User: What is the target?

Expert: It is a DNA-binding response regulator of the OmpR family from Cytophagales, possibly just one domain of the protein.

User: Where does an 89-residue minibinder sit on it? Here are the sequences.

Target: MKIVIIEDEVDLGILMRKFLQRQIQDSSSNSIKIATTLADGLAFIEEIKPNWVLLDNNLPDGKGLDNIESIKAFESNPHIIMMSAMTNLREEAIRRGADHFLDKPISFTEIKKILEAE

Starting binder: EDLDEFLERLLRRRGMSPREARSAFMRFLIRLADEEDEDDDDPLEIILEAIQLLRKFERQGIPPREMFKYLRQFFRRRMRRRRRRRRRQ

This is the structural model for those sequences.
């Protein structure tokens, strides 16, 4: 399982990675990258070809919402979990190709349910 | 070092900005997460809630002393509830 977390708060990204690492049984074949900008996130997506992208909406170099289609266009076609405090973005995010949408404040219980369903 | 010792040490420090306070507390919380049982996700969930509250307090300009006071109460309440649930299960 390969995951890119795009979240501008590095400490939150680190905690998400710790949680996700606990959910993965075969850690020797897994990679979890944390990007604090969209540009770095897109570079990591190209580099590791992830199955999952955890995408925050408010990022220093743009909106996650505006990049959903570009992320889905990558070769790996990752599952996107978009995260936002703006609940009204859910329908638009799904329309643009997000596979899941989580309201902030986020819950690891909800992330775990999504990972187990796929 | 436990939460009360950590907070007492930080409360003695002067001139800490809200961002510095959140960063110090975050690093402490990540260390606590490394020490917890890998089969129990409840501590990570509690820590996640705390981080999101810290970000909210920072945006609102809450002074570090008030942040630490609230978080001490928050963790004590959550850890007490967690121990009761384990005894019943």
């Amino acid at each position: 399982m390969k995951i890119v977390i795009i979240e501008d708060e590095v400490d939150l990204g680190i905690l998400m990675r710790k949680f996700l690492q606990r959910q993965i049984q075969d850690s020797s074949s897994n990679s979890i990258k944390i990007a604090t900008t969209l540009a770095d996130g897109l570079a990591f997506i190209e580099e590791i070809k992830p199955n999952w992208v955890l995408l925050d909406n408010n990022l220093p170099d743009g909106k996650g919402l505006d990049n959903i289609e570009s992320i889905k266009a990558f070769e790996s076609n990752p599952h996107i979990i978009m995260m936002s405090a703006m609940t009204n973005l859910r329908e638009e995010a799904i329309r643009r190709g997000a596979d899941h949408f989580l309201d902030k404040p986020i819950s690891f219980t909800e992330i775990k349910k999504i990972l187990e369903a796929e | 070092e436990d939460l009360d010792e950590f907070l007492e040490r930080l409360l003695r420090r002067r001139g800490m900005s809200p961002r510095e306070a959140r960063s110090a507390f975050m690093r402490f919380l990540i260390r606590l997460a490394d020490e917890e049982d890998e089969d129990d996700d409840d501590p990570l969930e509690i820590i996640l809630e705390a981080i999101q509250l810290l970000r909210k307090f920072e945006r609102q300009g809450i002074p570090p002393r008030e942040m630490f006071k609230y978080l001490r109460q928050f963790f004590r309440r959550r850890m007490r509830r967690r121990r009761r649930r384990r005894r019943r299960q």

Expert: The binder's second and third helices lie against a hydrophobic patch that includes target Leu15, Phe19, Ile106 and Phe108. Target Glu9 and Asp11 form an acidic edge, while Lys18, Arg22 and Lys112 supply positive charge. All structures and effects on binding here come from prediction, not measurement.

User: What happens in the first trial, with binder proline 43 to alanine?

Expert: The swap is predicted to destabilize the complex, and no reliable pose emerges. Pro43, in the third helix, has no lasting target contact, so contacts cannot explain this.

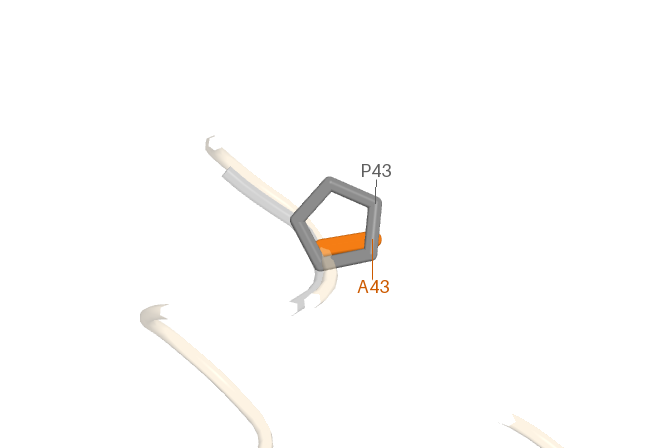
Binder proline 43 to alanine, with no target residue near enough to draw; close-ups show old side chains gray, new ones orange and target residues blue. These views use one predicted model apiece and draw its polar contacts as dashes; the text goes by what most predictions agree on, which may be fewer bonds.

User: And leucine 48 to alanine, in the same helix?

Expert: The predicted effect is negative, with the binder's placement uncertain. Leu48 rests against target Leu15, Ile106, Ser107 and Phe108, and a lone methyl group probably cannot fill that space.

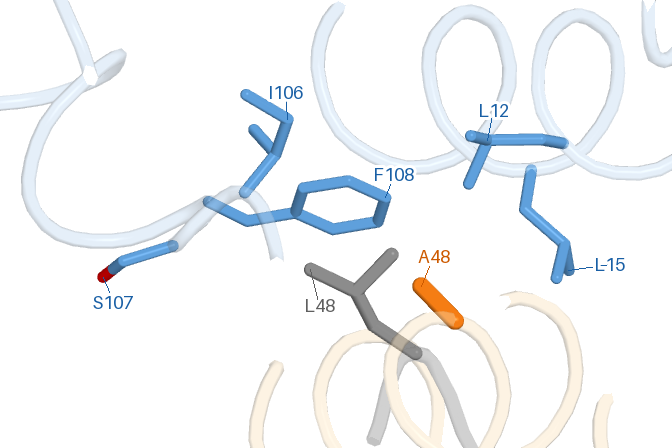
Leucine 48 to alanine, beside target Leu15, Ile106 and Phe108.

User: What about binder arginine 22 to histidine?

Expert: This is predicted to destabilize the complex, leaving no dependable pose. From the second helix, the arginine forms a salt bridge with target Glu9. Histidine, shorter and mostly uncharged, is likely a poor substitute.

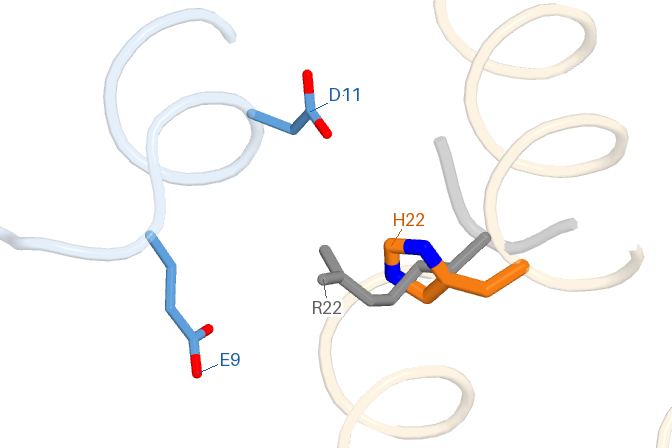
Binder arginine 22 to histidine, near target Glu9 and Asp11.

User: What does arginine 55 to isoleucine do?

Expert: It is predicted to stabilize the complex, and becomes the current lead. Arg55, in the third helix, pairs with target Glu7 and Asp8 but lies near the like charge of Lys104. Ile55 keeps only the packing against target Glu9. Relief from repulsion may outweigh the lost salt bridges.

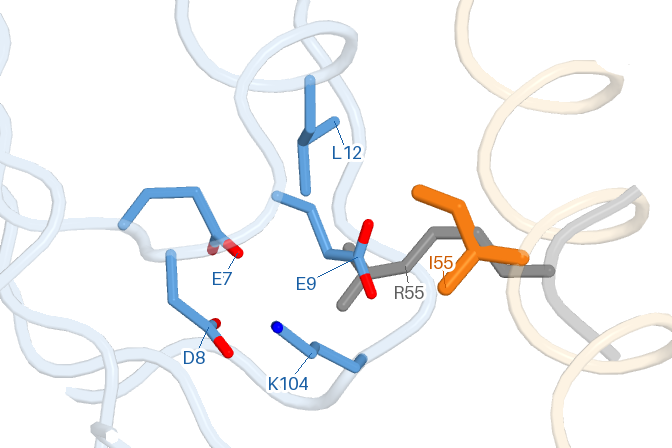
Arginine 55 to isoleucine, with target Glu7, Asp8, Glu9 and Lys104.

User: How about aspartate 40 to tyrosine with leucine 48 to serine?

Expert: The predicted effect is strongly negative. Loop position 40 loses its backbone hydrogen bond to target Arg22. Ser48 bonds to the target Ile106 backbone and still touches Phe108, but leaves Leu15. Lost hydrophobic bulk would fit the alanine result, though either swap could contribute.

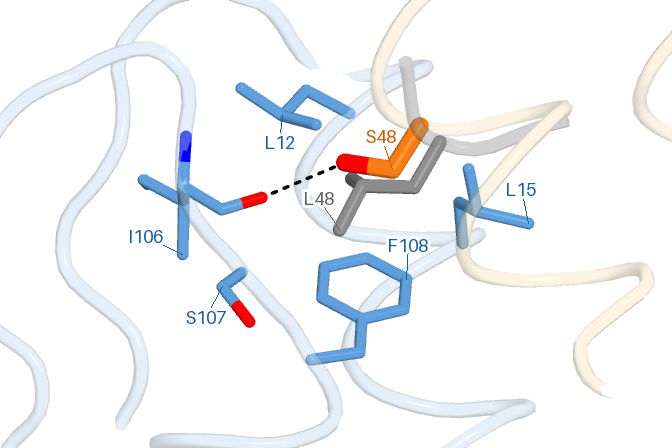
Leucine 48 to serine, among target Leu15, Ile106 and Phe108.

User: Take methionine 26 to tyrosine with glutamine 52 to threonine.

Expert: Together they are predicted to destabilize the complex. The pose shifts, and Tyr26 in the second helix reaches target Leu12 and Leu15 as well as Asp11. In the third helix, Thr52 loses glutamine's contact with target Pro105 and its hydrogen bond to the Ile106 backbone, perhaps for lack of reach.

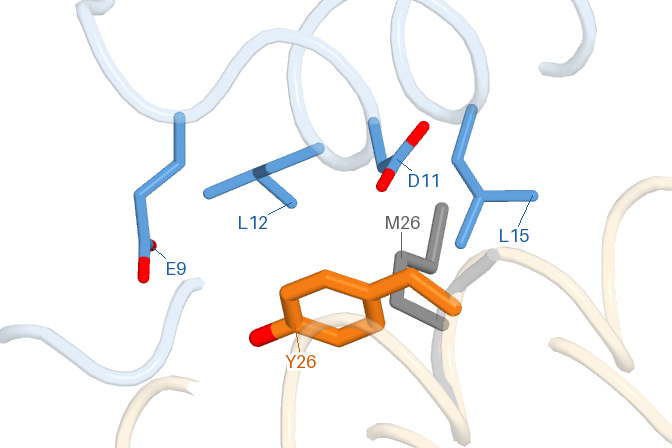
Methionine 26 to tyrosine near target Asp11, Leu12 and Leu15, with the old binder overlaid on the new pose.

User: And leucine 44 to phenylalanine with glutamate 45 to asparagine?

Expert: This third-helix pair is predicted to destabilize the complex substantially. Phe44 retains target Phe19 and Arg22 but loses Phe108, so the rigid ring may fit less well. Asn45 keeps the hydrogen bonds to the backbone of target Phe108 and Thr109, but no longer touches Ser107. This trial cannot apportion the loss.

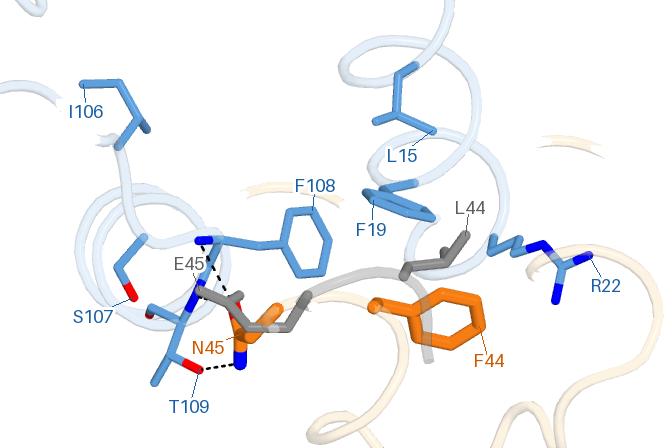
Leucine 44 to phenylalanine and glutamate 45 to asparagine, with target Phe19, Arg22, Phe108 and Thr109.

User: What about aspartate 41 to tryptophan with arginine 59 to lysine?

Expert: The predicted effect is neutral, so the current lead stays. Asp41's salt bridges to target Arg22 and Lys112 disappear, as does Arg59's to target Glu9, and neither replacement makes a lasting contact. These charge pairs may add little, as is common when water competes for them.

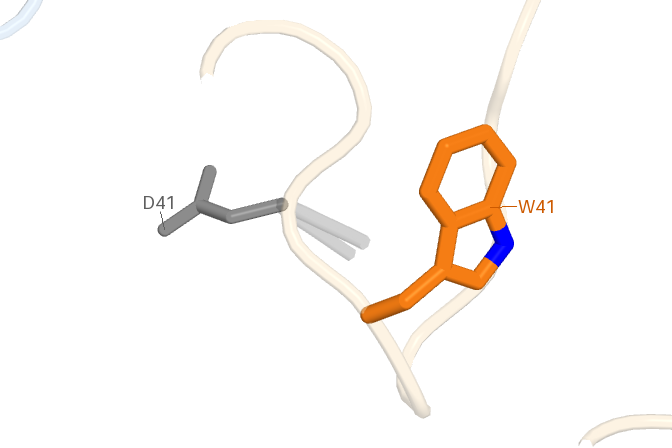
Aspartate 41 to tryptophan, with the old binder overlaid on the new pose and no target residue close enough to show.

User: How does leucine 48 to tyrosine fare?

Expert: Predicted stability is about unchanged. Tyr48 keeps target Leu15, Ile106 and Phe108, and trades Ser107 for Leu12 and Met16, while binder Glu45 loses its bond to the Phe108 backbone. There seems to be room for a ring, but no net reward.

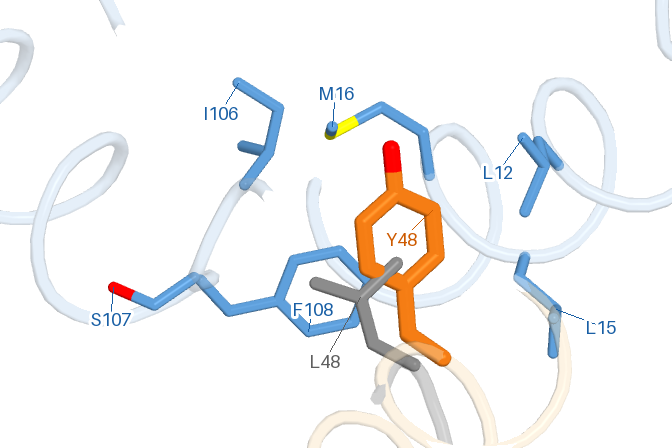
Leucine 48 to tyrosine, among target Leu12, Leu15, Met16, Ile106 and Phe108.

User: And glutamine 52 to histidine?

Expert: A large negative effect is predicted. His52 preserves the hydrogen bond to target Ile106 and the Pro105 contact, and adds Leu12 and Lys104. Binder Leu48 slips off target Ser107, but the contacts hardly explain so big a drop.

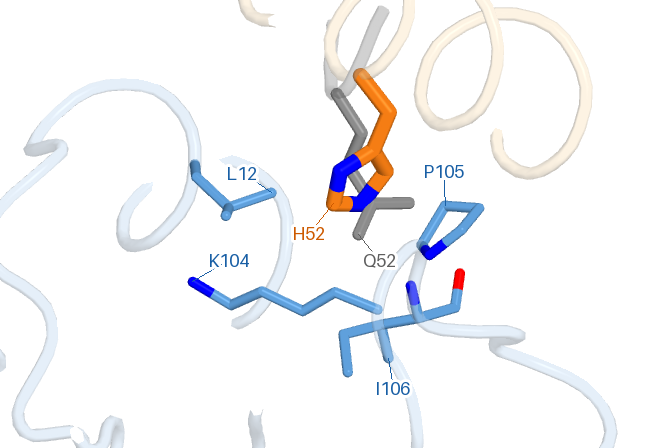
Glutamine 52 to histidine, with target Leu12, Lys104, Pro105 and Ile106.

User: What does arginine 59 to alanine do?

Expert: It is predicted to leave stability much as it is. The salt bridge from the third helix to target Glu9 vanishes, as it does with lysine, and so appears dispensable.

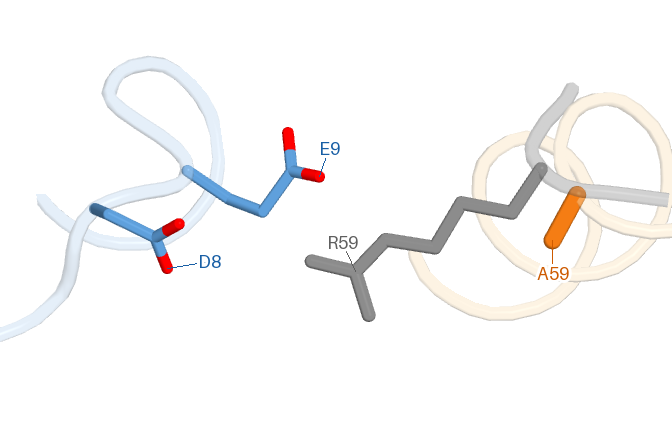
Arginine 59 to alanine, near target Asp8 and Glu9.

User: How about methionine 26 to arginine with leucine 48 to isoleucine?

Expert: These swaps are predicted to destabilize the complex. Arg26 gains salt bridges to target Glu9 and Asp11, but Ile48 loses Ile106 and Ser107, and binder Leu44 and Glu45 come away from target Phe108. Isoleucine's earlier branching may disturb the packing, though neither swap is isolated.

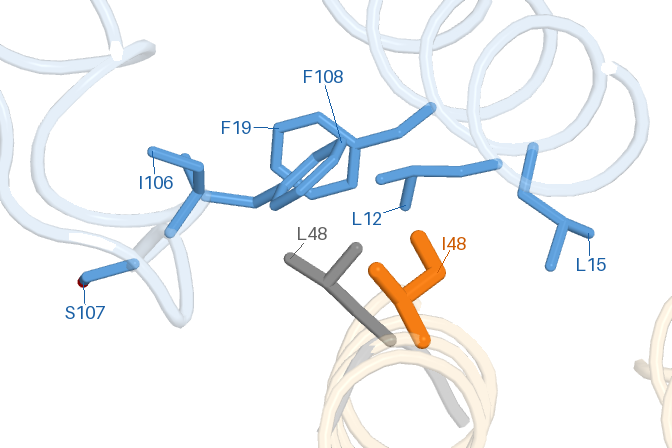
Leucine 48 to isoleucine, with target Leu15, Ile106, Ser107 and Phe108.

User: What happens with glutamate 38 to proline?

Expert: The predicted effect is positive, making this the current lead. The loop residue keeps its backbone hydrogen bond to target Arg22. Binder Asp34 gains a salt bridge to that arginine and Asp41 a hydrogen bond to target Gln23, although Asp41 loses target Lys112. Proline may stiffen the loop in a useful shape.

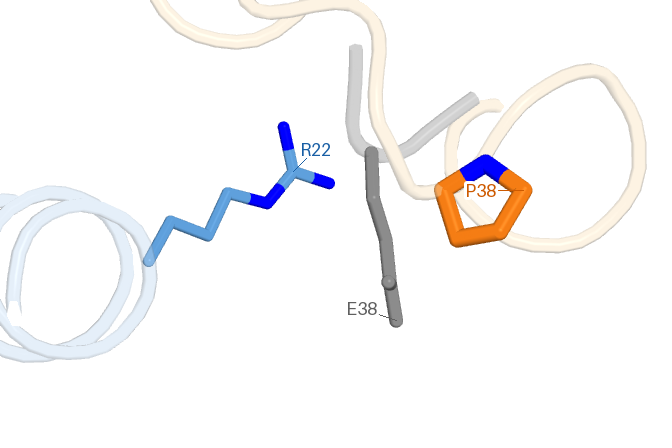
Glutamate 38 to proline, beside target Arg22.

User: And glutamate 45 to asparagine by itself?

Expert: It is predicted to destabilize the complex. Asn45 still bonds to the target Phe108 backbone, but loses Ser107 and bonds to the side chain of Thr109 instead of its backbone. The shorter residue may fit less well in this design.

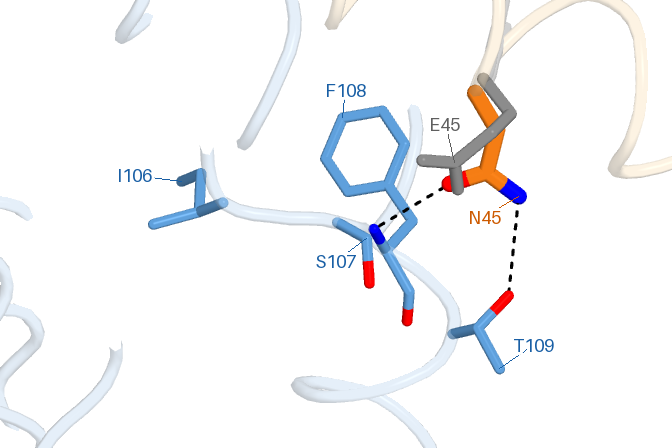
Glutamate 45 to asparagine, with target Ser107, Phe108 and Thr109.

User: What about glutamine 52 to lysine with arginine 59 to asparagine?

Expert: The predicted effect is sharply negative. Lys52 keeps glutamine's contacts, but binder Glu45 and Leu48 both leave target Ser107, and Asn59 loses target Glu9. Since losing that salt bridge is tolerated earlier, Lys52 is the likelier cause, though it is not tried alone.

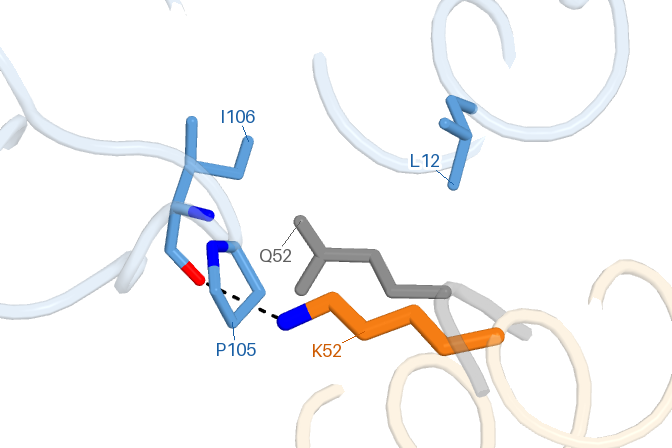
Glutamine 52 to lysine, near target Leu12, Pro105 and Ile106.

User: Take isoleucine 30 to leucine with glutamate 36 to alanine.

Expert: The pair is predicted to stabilize the complex and becomes the current lead. In the second helix, Leu30 keeps target Leu15 and exchanges Lys18 for Asp11 and Ile14. Loop residue Ala36 only grazes target Arg22, where glutamate has no lasting contact. Better nonpolar packing or less crowded charge in the acidic loop could each help.

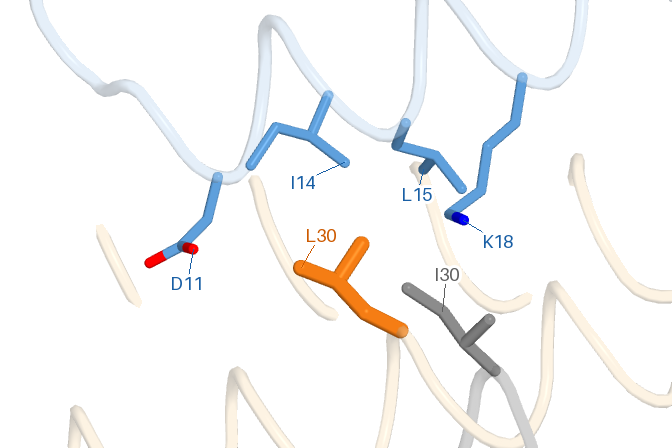
Isoleucine 30 to leucine near target Asp11, Ile14, Leu15 and Lys18, with the old binder overlaid on the new pose.

User: And methionine 26 to alanine with isoleucine 55 to tyrosine?

Expert: The predicted effect is positive, and both swaps enter the current lead. Ala26 still touches target Asp11. Tyr55 extends the packing from target Glu9 to Asp11 and Leu12, and hydrogen-bonds to the Val10 and Asp11 backbone and the Asp11 side chain. Binder Arg22 switches from target Glu9 to Asp11. Tyrosine's ring and hydroxyl plausibly suit this edge, but alanine may share the credit.

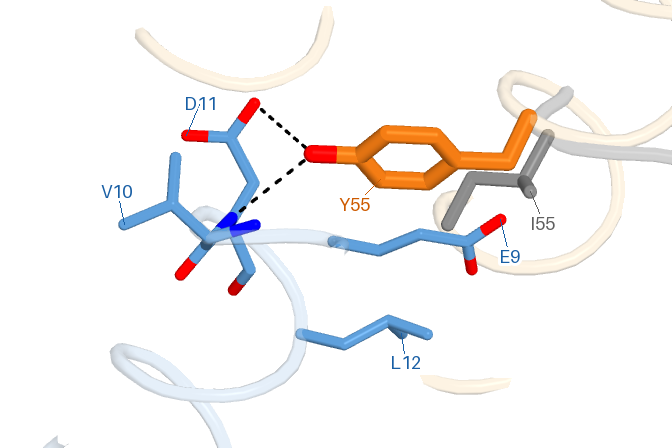
Isoleucine 55 to tyrosine, with target Glu9, Val10, Asp11 and Leu12.

User: How does glutamate 45 to asparagine fare on this design?

Expert: Here the predicted effect is neutral. Asn45 holds target Phe108 while losing Ser107 and Thr109. The contacts do not explain the difference from before; the cost seems to depend on the surrounding design.

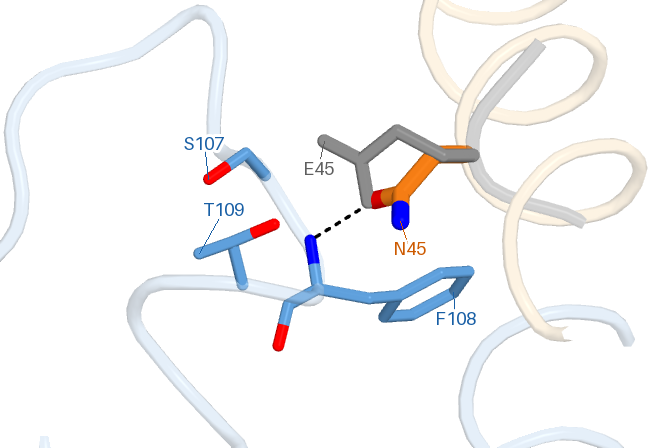
Glutamate 45 to asparagine, beside target Ser107, Phe108 and Thr109.

User: And glutamine 52 to tyrosine?

Expert: It is predicted to make little difference, and the current lead stays. Tyr52 keeps target Leu12, Pro105 and the hydrogen bond to the Ile106 backbone, adding packing against Lys104 and Ile106. Ring size alone therefore seems unlikely to explain histidine's result.

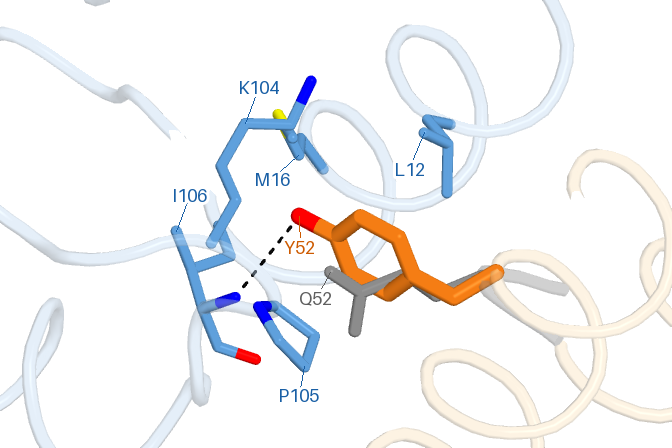
Glutamine 52 to tyrosine, with target Leu12, Lys104, Pro105 and Ile106.

User: Which design is best overall?

Expert: It is the one carrying methionine 26 to alanine, isoleucine 30 to leucine, glutamate 36 to alanine, glutamate 38 to proline and arginine 55 to tyrosine. It is predicted to form a far more stable complex than the starting binder, with a confidently modelled interface.

Final binder: EDLDEFLERLLRRRGMSPREARSAFARFLLRLADEADPDDDDPLEIILEAIQLLYKFERQGIPPREMFKYLRQFFRRRMRRRRRRRRRQ

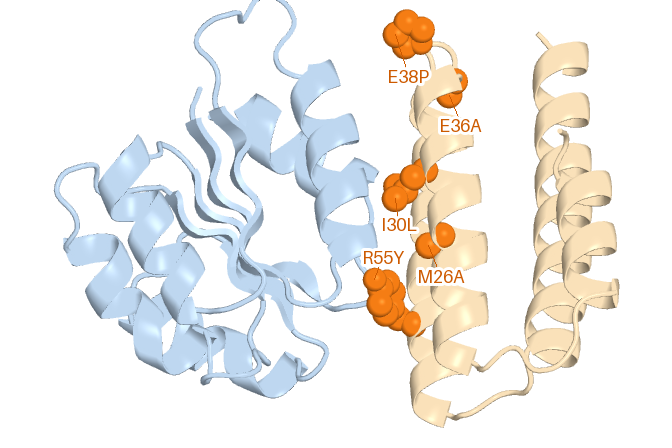
The final complex, with the target pale blue, the binder pale orange and side chains that differ from the start as orange spheres.

User: So what does this target want from a binder?

Expert: The predictions favor a nonpolar center, with binder Leu30, Leu44, Ile47 and Leu48 covering target Leu15, Phe19 and Phe108. Position 48 appears to need bulk, with leucine or tyrosine serving. Binder Glu45 and Gln52 add hydrogen bonds to the target backbone from Ile106 to Thr109. Tyrosine can replace Gln52, whereas asparagine at 45 is at best neutral.

At the acidic edge, the predictions favor keeping binder Arg22 and having an uncharged residue at 55, with tyrosine there alongside Ala26 doing best. They also favor proline at 38, in the loop facing target Arg22, and keeping Pro43.

They argue against alanine at 43 or 48 and histidine at 22 or 52. Serine or isoleucine at 48, phenylalanine at 44, tyrosine at 40, tyrosine or arginine at 26, and threonine or lysine at 52 are suspect, though seen only in pairs. Salt bridges from 41 and 59 look optional, and extra contacts alone do not ensure a better prediction.